# Designing a nanobody against a Streptomyces restriction endonuclease

An arginine marks this site on a Streptomyces restriction endonuclease. It sits on a strand near acidic loop residues, offering a positive charge and a long stem to pack against.

Target, possibly a single domain of the enzyme: MSATGFEQACAELLARDGFRRPKRVGGAGDLGVDITVRDDEERLLIVQCKQYQSPVGSGHVQKFNGTARPHHGADLPIMIALNGFTQPAIDFAQHHQLILMGRPELKRWAHGEHLYDVLGIQSTTR

Starting nanobody: DVQLVESGGGSVQAGGSLRLSCAASGKSLSDIGFGWFRQAPGKEREGVAAGNFKKRLVYYADSVKGRFTVSLDNAENTVYLQMNSLKPEDTALYYCAASGDRFQLYPVEGLFDYWGQGTQVTVSS

Computed backbone of the complex, before any changes:
Amino acid sequence: MSATGFEQACAELLARDGFRRPKRVGGAGDLGVDITVRDDEERLLIVQCKQYQSPVGSGHVQKFNGTARPHHGADLPIMIALNGFTQPAIDFAQHHQLILMGRPELKRWAHGEHLYDVLGIQSTTR
Amino acid sequence: DVQLVESGGGSVQAGGSLRLSCAASGKSLSDIGFGWFRQAPGKEREGVAAGNFKKRLVYYADSVKGRFTVSLDNAENTVYLQMNSLKPEDTALYYCAASGDRFQLYPVEGLFDYWGQGTQVTVSS
């Protein structure tokens, strides 16, 4: 699957789950944001997709941290890596409240679970 | 500057319910990150739920998802943890925590600046 095909598959899963107003964006100067969508409460999801053959390292996660909330105002900054993340990347993401999705999460998502269920997140109406 | 006081702990038989309360002073809980943690005897303290009511998102640990619910009473500046279908494994000292103005979705202990004293929950079989 090509990198563009991977991004398209993720965008289709977001649409399946009812996320609205998708934009496929090219990162200016390698900012790396691939998809923006909003949920029913207008929360902004910023999604970056990586189809690297090796686990994504902390450097990529650090760059994402510098743009998703500060530049784009993300409520949910999500990085998706088909082949997972290194432990330093995971540790950094937890400390900075970034959402990482690897292959186990992608399998659940592709099999029909809503993204929020895969991530353990519930929306509150109050 | 933020003070947190838990209450509502107690003893209950398996299958029962309890509602914990965390009353805050100093800052509005609707504007800051919150977290619920628990520590069972002989175990490390673990995150149960976390989130931010301004963003209206709450994360739940897999072990409690579907059984525990977090809610906010803005008028009383109080967060509740409704615990249903309780199991002996839920026996622990439960703490509420707050993180100032930072966004919090995951219950990462080191990112919470303010902590309550804890309230004991005991679930017997």

Numbering runs sequentially along each chain, without an antibody scheme. All structures and outcomes here come from computation, and no affinity has been measured.

The arginine is target Arg43. The binder's CDR2 lies against it and pairs backbone to backbone with the target's Gly120 to Thr124 stretch, while CDR3 gathers around target Gln97. Each variant is built on, and compared with, the current lead, initially the starting nanobody. Mutations always belong to the binder.

## Phe53Tyr+Arg56Leu+Val108His

Is complex formation favoured or disfavoured by Phe53Tyr+Arg56Leu+Val108His?

Prediction: Strongly disfavoured; the lead stays.

In CDR2, Phe53 has no steady contact, while Arg56 forms a salt bridge with target Glu41 and backbone hydrogen bonds with target Arg43 and Thr124. Val108 in CDR3 packs against target Gln94. The variant cannot be placed confidently on the target. Leucine cannot form the salt bridge, a plausible cost, but any of the three mutations could contribute.

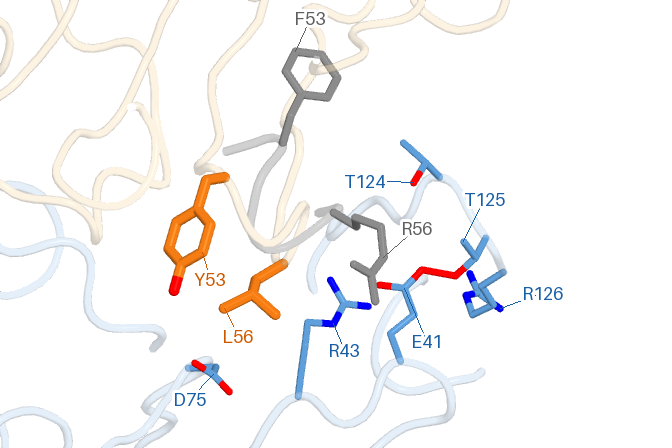
Arg56Leu and Phe53Tyr with target Glu41, Arg43 and Thr124; in close-ups, old side chains are gray, new ones orange and target residues blue. Throughout, dashed lines are the polar contacts of just the one model drawn; only those that persist from model to model count as bonds in the text.

## Lys55Gln+Leu105Thr

What is the call on Lys55Gln+Leu105Thr: keep, cut or indifferent?

Prediction: Cut; modelled binding is far worse.

Lys55 in CDR2 forms a salt bridge with target Asp75. Leu105 in CDR3 rests on target Ile99 and Ile121, its backbone bonded to Gln97. No reliable complex emerges after the change. Glutamine removes a charge and threonine shrinks a hydrophobic side chain, so either could be responsible.

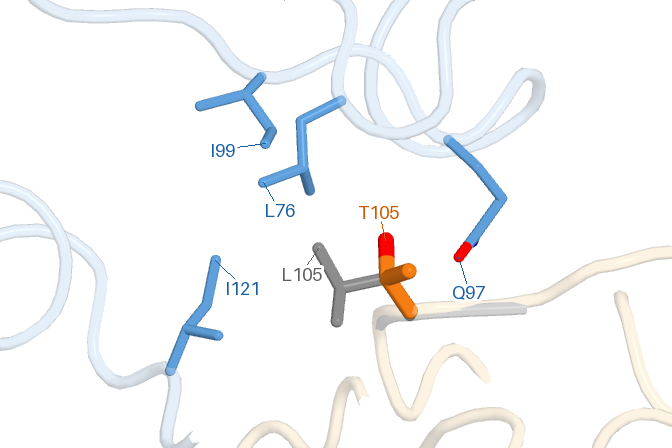
Leu105Thr laid onto the earlier design's pose, with target Leu76, Gln97, Ile99 and Ile121.

## Val108Met

Would Val108Met hurt the binder's grip on the target?

Prediction: Yes, binding is expected to weaken greatly, so valine stays.

Val108 sits against Gln94 on a target helix. Methionine is also hydrophobic, yet its binding position is uncertain. This spot may suit a compact side chain better than a long, flexible one.

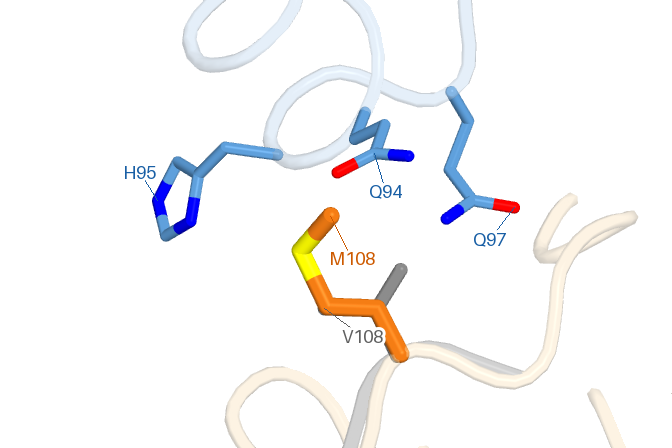
Val108Met laid onto the earlier design's pose, with target Gln94, His95 and Gln97.

## Phe103Asn+Gly110Ser

Does Phe103Asn+Gly110Ser favour or disfavour the complex?

Prediction: It favours it, and this variant becomes the current lead.

Phe103 in CDR3 packs against target Arg69 and Gln97. Asparagine still touches Arg69 and adds a hydrogen bond to it, as suits an amide beside an arginine. Position 110, also in CDR3, makes no steady contact either way. The new bond may help, but an effect of serine on the loop cannot be excluded.

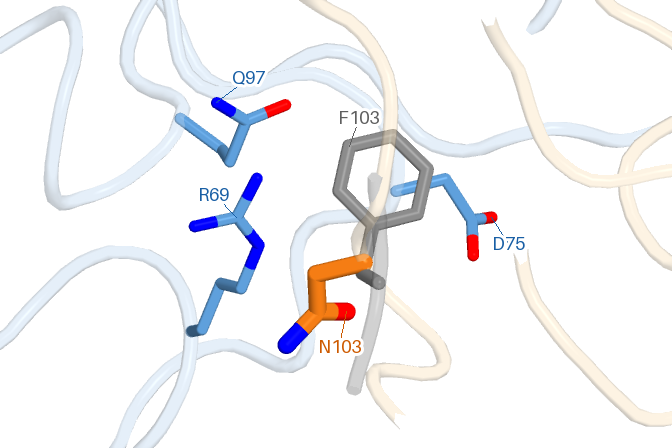
Phe103Asn with target Arg69, Asp75 and Gln97.

## Val58Leu+Tyr59Gln+Tyr106Phe

Should we keep or cut Val58Leu+Tyr59Gln+Tyr106Phe, or does it make no difference?

Prediction: Cut; computed binding falls steeply.

In CDR2, Val58 pairs its backbone with target Gln122 and touches Thr124, while Tyr59 rests on target Gly120. Tyr106 in CDR3 packs on target Ile99 and bonds through its backbone to Gln97. The variant finds no convincing placement. Backbone bonds depend on how neighbouring side chains fit, so these mutations may disturb them, though none can be singled out.

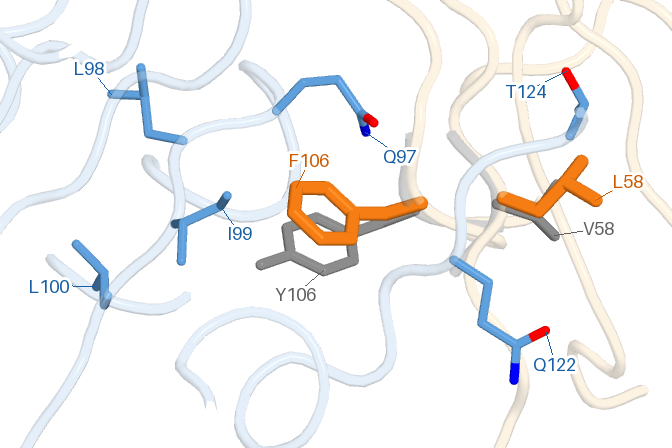
Tyr106Phe and Val58Leu with target Gln97, Ile99, Gln122 and Thr124.

## Leu57Gln

Would Leu57Gln loosen the binder's hold?

Prediction: Yes, modelled binding weakens sharply; leucine stays.

Leu57 in CDR2 nestles against target Arg43, Leu76 and Ile121. With glutamine, no dependable binding arrangement appears. Two aliphatic side chains and an arginine's stem make a greasy patch, where a polar amide would probably shed water without gaining good hydrogen-bond partners.

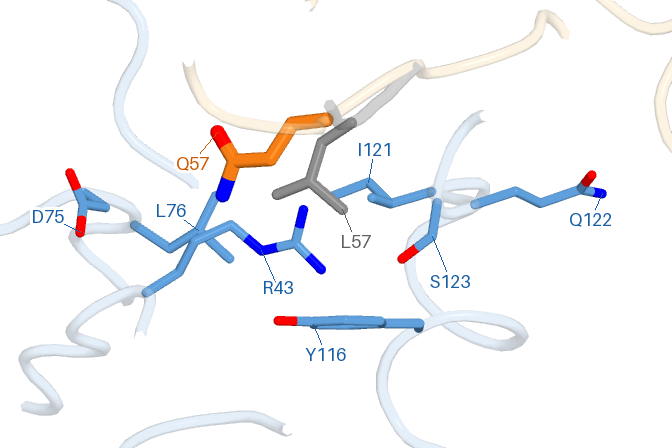
Leu57Gln laid onto the earlier design's pose, with target Arg43, Leu76 and Ile121.

## Phe53Leu

Is complex formation favoured or disfavoured by Phe53Leu?

Prediction: Disfavoured; the current lead stands.

In this lead, Phe53 touches target Thr124, whereas leucine makes no steady contact. Hydrogen bonds also vanish from binder Asn103 to target Arg69 and from binder Gln104 to target Gln97. The cost may therefore be indirect, through how the loops settle, and need not imply a requirement for the ring.

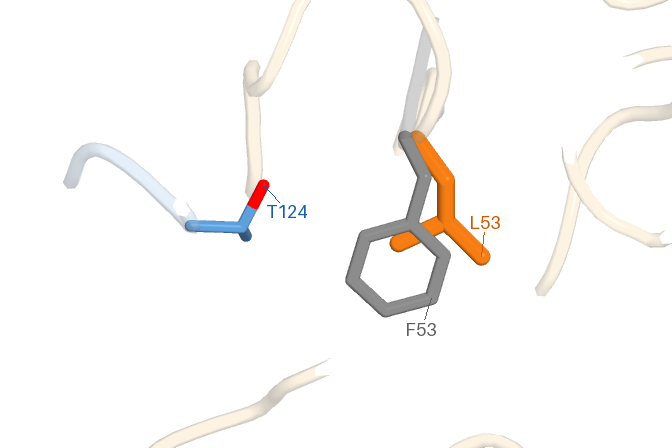
Phe53Leu with target Thr124.

## Asn103Tyr+Val108Ile

What is the verdict on Asn103Tyr+Val108Ile: keep, cut or indifferent?

Prediction: Cut; expected binding is much worse.

Tyrosine packs on target Arg69 but loses asparagine's hydrogen bond. Isoleucine only grazes target Gln94 and Gln97, where valine sat against Gln94. Binder Gln104 and Leu111 also lose their contacts with target Gln97. Added bulk may displace CDR3, although the two mutations cannot be separated.

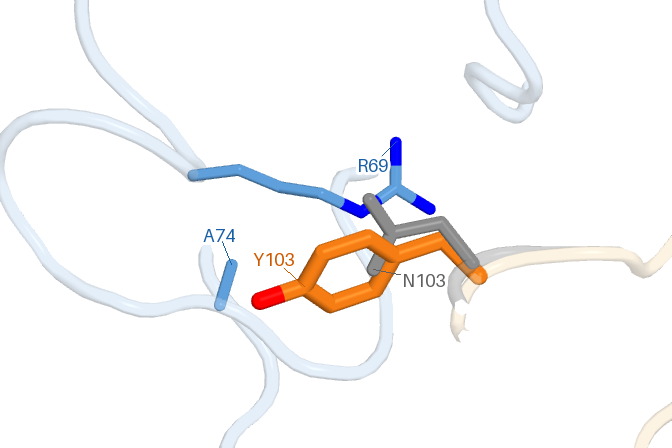
Asn103Tyr with target Arg69 and Ala74.

## Gly100Arg

Would Gly100Arg hurt the binder's grip?

Prediction: No, it is expected to improve it, giving a new lead.

Neither glycine nor arginine at this CDR3 position touches the target steadily, so contacts do not explain the gain. Replacing a flexible glycine might help the loop hold its shape, but that is conjecture.

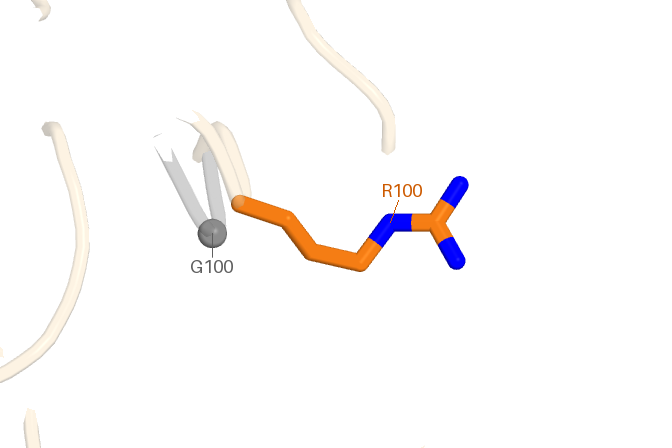
Gly100Arg, with no target residue close enough to be drawn.

## Arg56Asn

Does Arg56Asn favour or disfavour complex formation?

Prediction: It disfavours it, so arginine stays.

Asparagine retains the backbone bonds to target Arg43 and Thr124, adds a hydrogen bond to Thr124 and avoids placing a positive charge beside Arg43. However, the salt bridge to target Glu41 disappears, as does binder Gln104's bond to target Gln97. The salt bridge seems worth more than the new bond and the relief from repulsion.

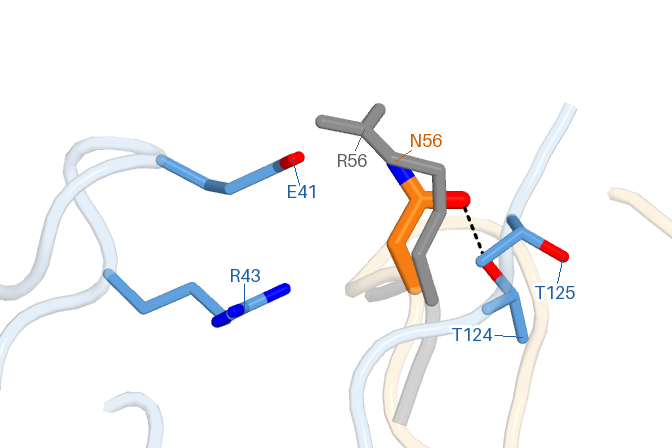
Arg56Asn with target Glu41, Arg43 and Thr124.

## Phe53Thr+Arg56Gln+Asn103Met

Keep, cut or indifferent: where does Phe53Thr+Arg56Gln+Asn103Met fall?

Prediction: Cut; modelled binding drops heavily.

Phe53 has no steady contact in this lead. Glutamine lacks Arg56's charge for target Glu41, and methionine lacks Asn103's amide for target Arg69. The variant's position on the target is unresolved. That fits the earlier cost of replacing Arg56, without isolating it.

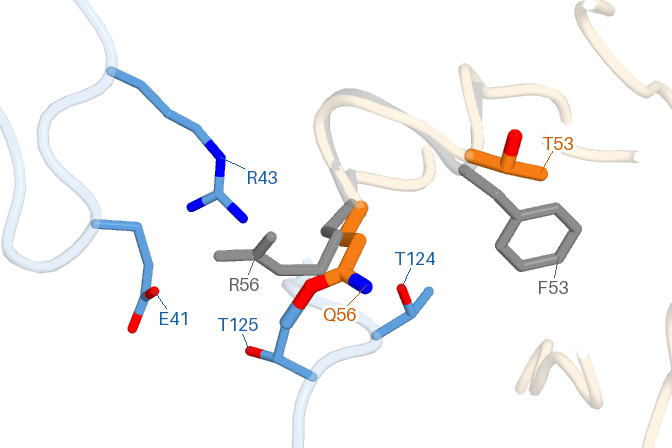
Arg56Gln and Phe53Thr with target Glu41, Arg43 and Thr124.

## Asn103Tyr+Tyr106Val

Would Asn103Tyr+Tyr106Val weaken the hold on the target?

Prediction: Yes, computed binding is far weaker; neither mutation is kept.

Asn103 bonds to target Arg69, while Tyr106 covers target Ile99 and bonds through its backbone to Gln97. No trustworthy complex results from replacing them. Tyrosine may fit poorly at 103, valine may cover too little at 106, or both.

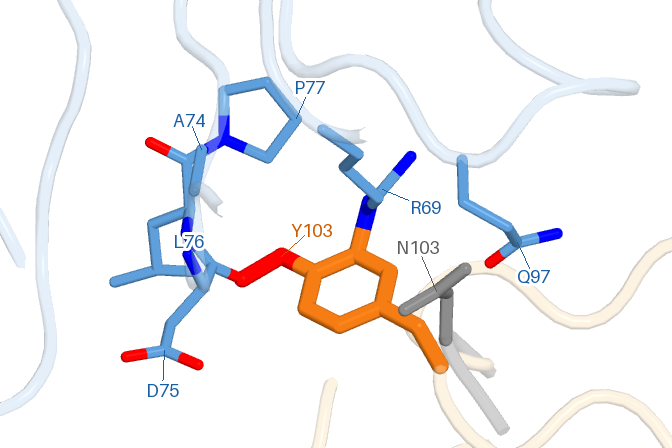
Asn103Tyr with target Arg69, Asp75 and Gln97.

## Phe53Ser+Tyr59Met+Asn103Ser

Is the complex favoured or disfavoured by Phe53Ser+Tyr59Met+Asn103Ser?

Prediction: Favoured; all three enter the current lead.

Position 53 has no steady contact before or after. Methionine at 59 packs on target Ile121, a hydrophobic match, where tyrosine touched Gly120. Serine at 103 merely brushes target Arg69 and Gln97, so the Arg69 hydrogen bond proves dispensable here.

Binder Lys55, Leu72 and Tyr106 gain packing on target Asp75, Thr124 and Gln94, respectively, and Lys55 no longer sits near the like charge of target Arg69. Binder Leu105 loses its packing on target Ile99 and Ile121. The interface appears to resettle, and no single mutation earns the credit.

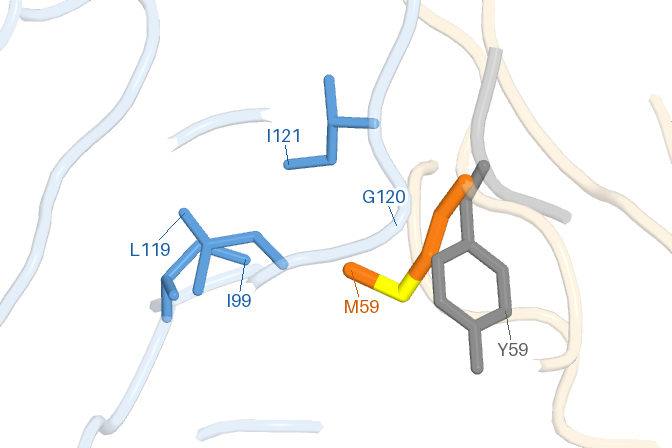
Tyr59Met with target Ile99, Gly120 and Ile121.

## Arg56Ser+Leu111Phe

What is the call on Arg56Ser+Leu111Phe: keep, cut or indifferent?

Prediction: Cut; expected binding worsens greatly.

Arg56 bridges to target Glu41 despite nearby Arg43 and Arg126, and now also bonds to the backbone of target Thr124. Leu111 in CDR3 rests on target His95. The variant cannot be positioned reliably. Serine lacks arginine's charge and reach, though crowding by phenylalanine could matter too.

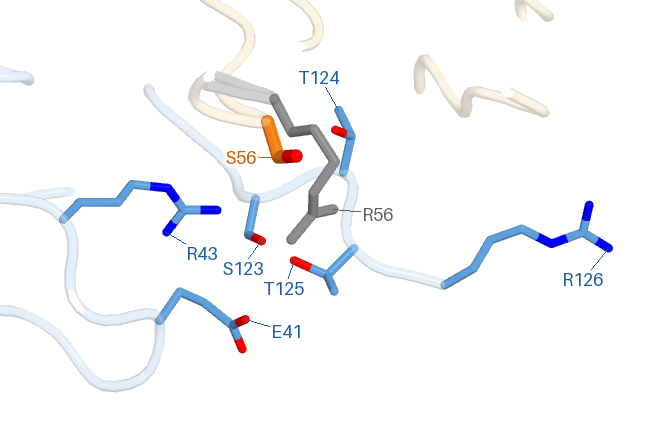
Arg56Ser with target Glu41, Arg43, Thr124 and Arg126.

## Arg56Gly+Leu57Thr+Ser103Gly

Would Arg56Gly+Leu57Thr+Ser103Gly hurt the binder's grip?

Prediction: Yes, severely in the model; the lead is unchanged.

These mutations remove the salt bridge to target Glu41, shorten the side chain against target Arg43, Leu76 and Ile121, and trim one that hardly touches Arg69 or Gln97. No credible placement remains. The CDR2 changes are the likelier causes, since both positions already suffer when mutated alone.

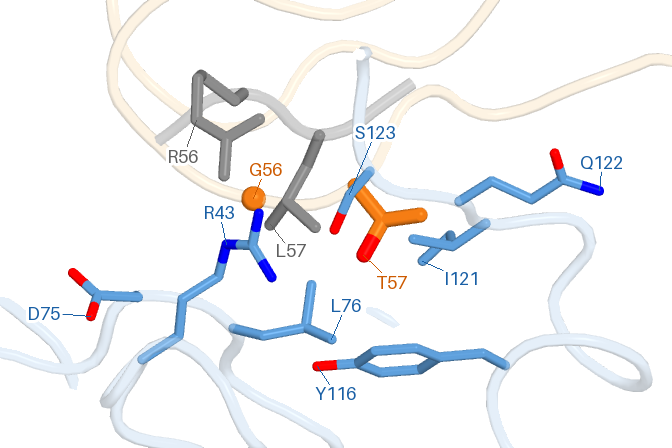
Arg56Gly and Leu57Thr laid onto the earlier design's pose, with target Arg43, Leu76 and Ile121.

## Gln104Ile

Is complex formation favoured or disfavoured by Gln104Ile?

Prediction: Strongly disfavoured; glutamine stays.

Both side chains at this CDR3 position only skim target Gln97. Binder Leu72 loses target Thr124, but binder Arg56 gains a backbone bond to it, and binder Leu105 and Val108 gain packing on target Leu76 and Gln94. These shifts do not explain so large a loss. Branched isoleucine may suit the loop's shape poorly.

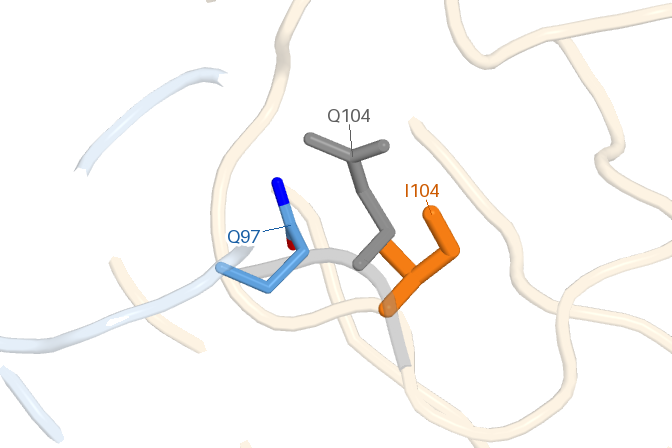
Gln104Ile with target Gln97.

## What this target wants from a binder

The best design carries Phe53Ser+Tyr59Met+Gly100Arg+Phe103Ser+Gly110Ser. It has a confidently modelled interface and is predicted to bind far better than the starting nanobody.

Final nanobody: DVQLVESGGGSVQAGGSLRLSCAASGKSLSDIGFGWFRQAPGKEREGVAAGNSKKRLVMYADSVKGRFTVSLDNAENTVYLQMNSLKPEDTALYYCAASRDRSQLYPVESLFDYWGQGTQVTVSS

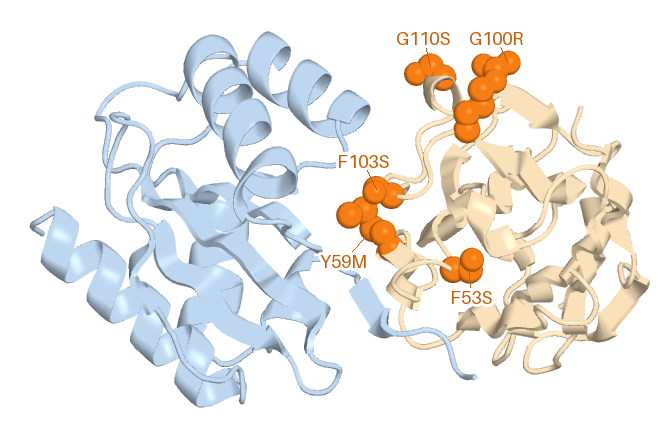
The final complex, with the target pale blue, the binder pale orange and side chains differing from the start as orange spheres.

In CDR2, the predictions favour a long, positive Arg56 for target Glu41 and a hydrophobic Leu57 against target Arg43, Leu76 and Ile121, each supported by a single mutation. Lys55 pairs with target Asp75 and Met59 packs on target Ile121, though neither is tested alone. Binder Val58 and framework Tyr60 supply backbone pairing with target Gln122 and Gly120.

In CDR3, the favoured design bonds the backbones of Leu105 and Tyr106 to target Gln97, spreads Tyr106 over target Gln94, Leu98 and Ile99, and rests Leu111 on target His95. Small polar residues at 103 accompany gains, always alongside other mutations. Arg100, Gln104 and compact Val108 are also favoured despite little or no direct contact in the final complex.

The predictions argue against removing the charge at 56, making 57 polar, enlarging 108, or placing leucine at 53 or isoleucine at 104.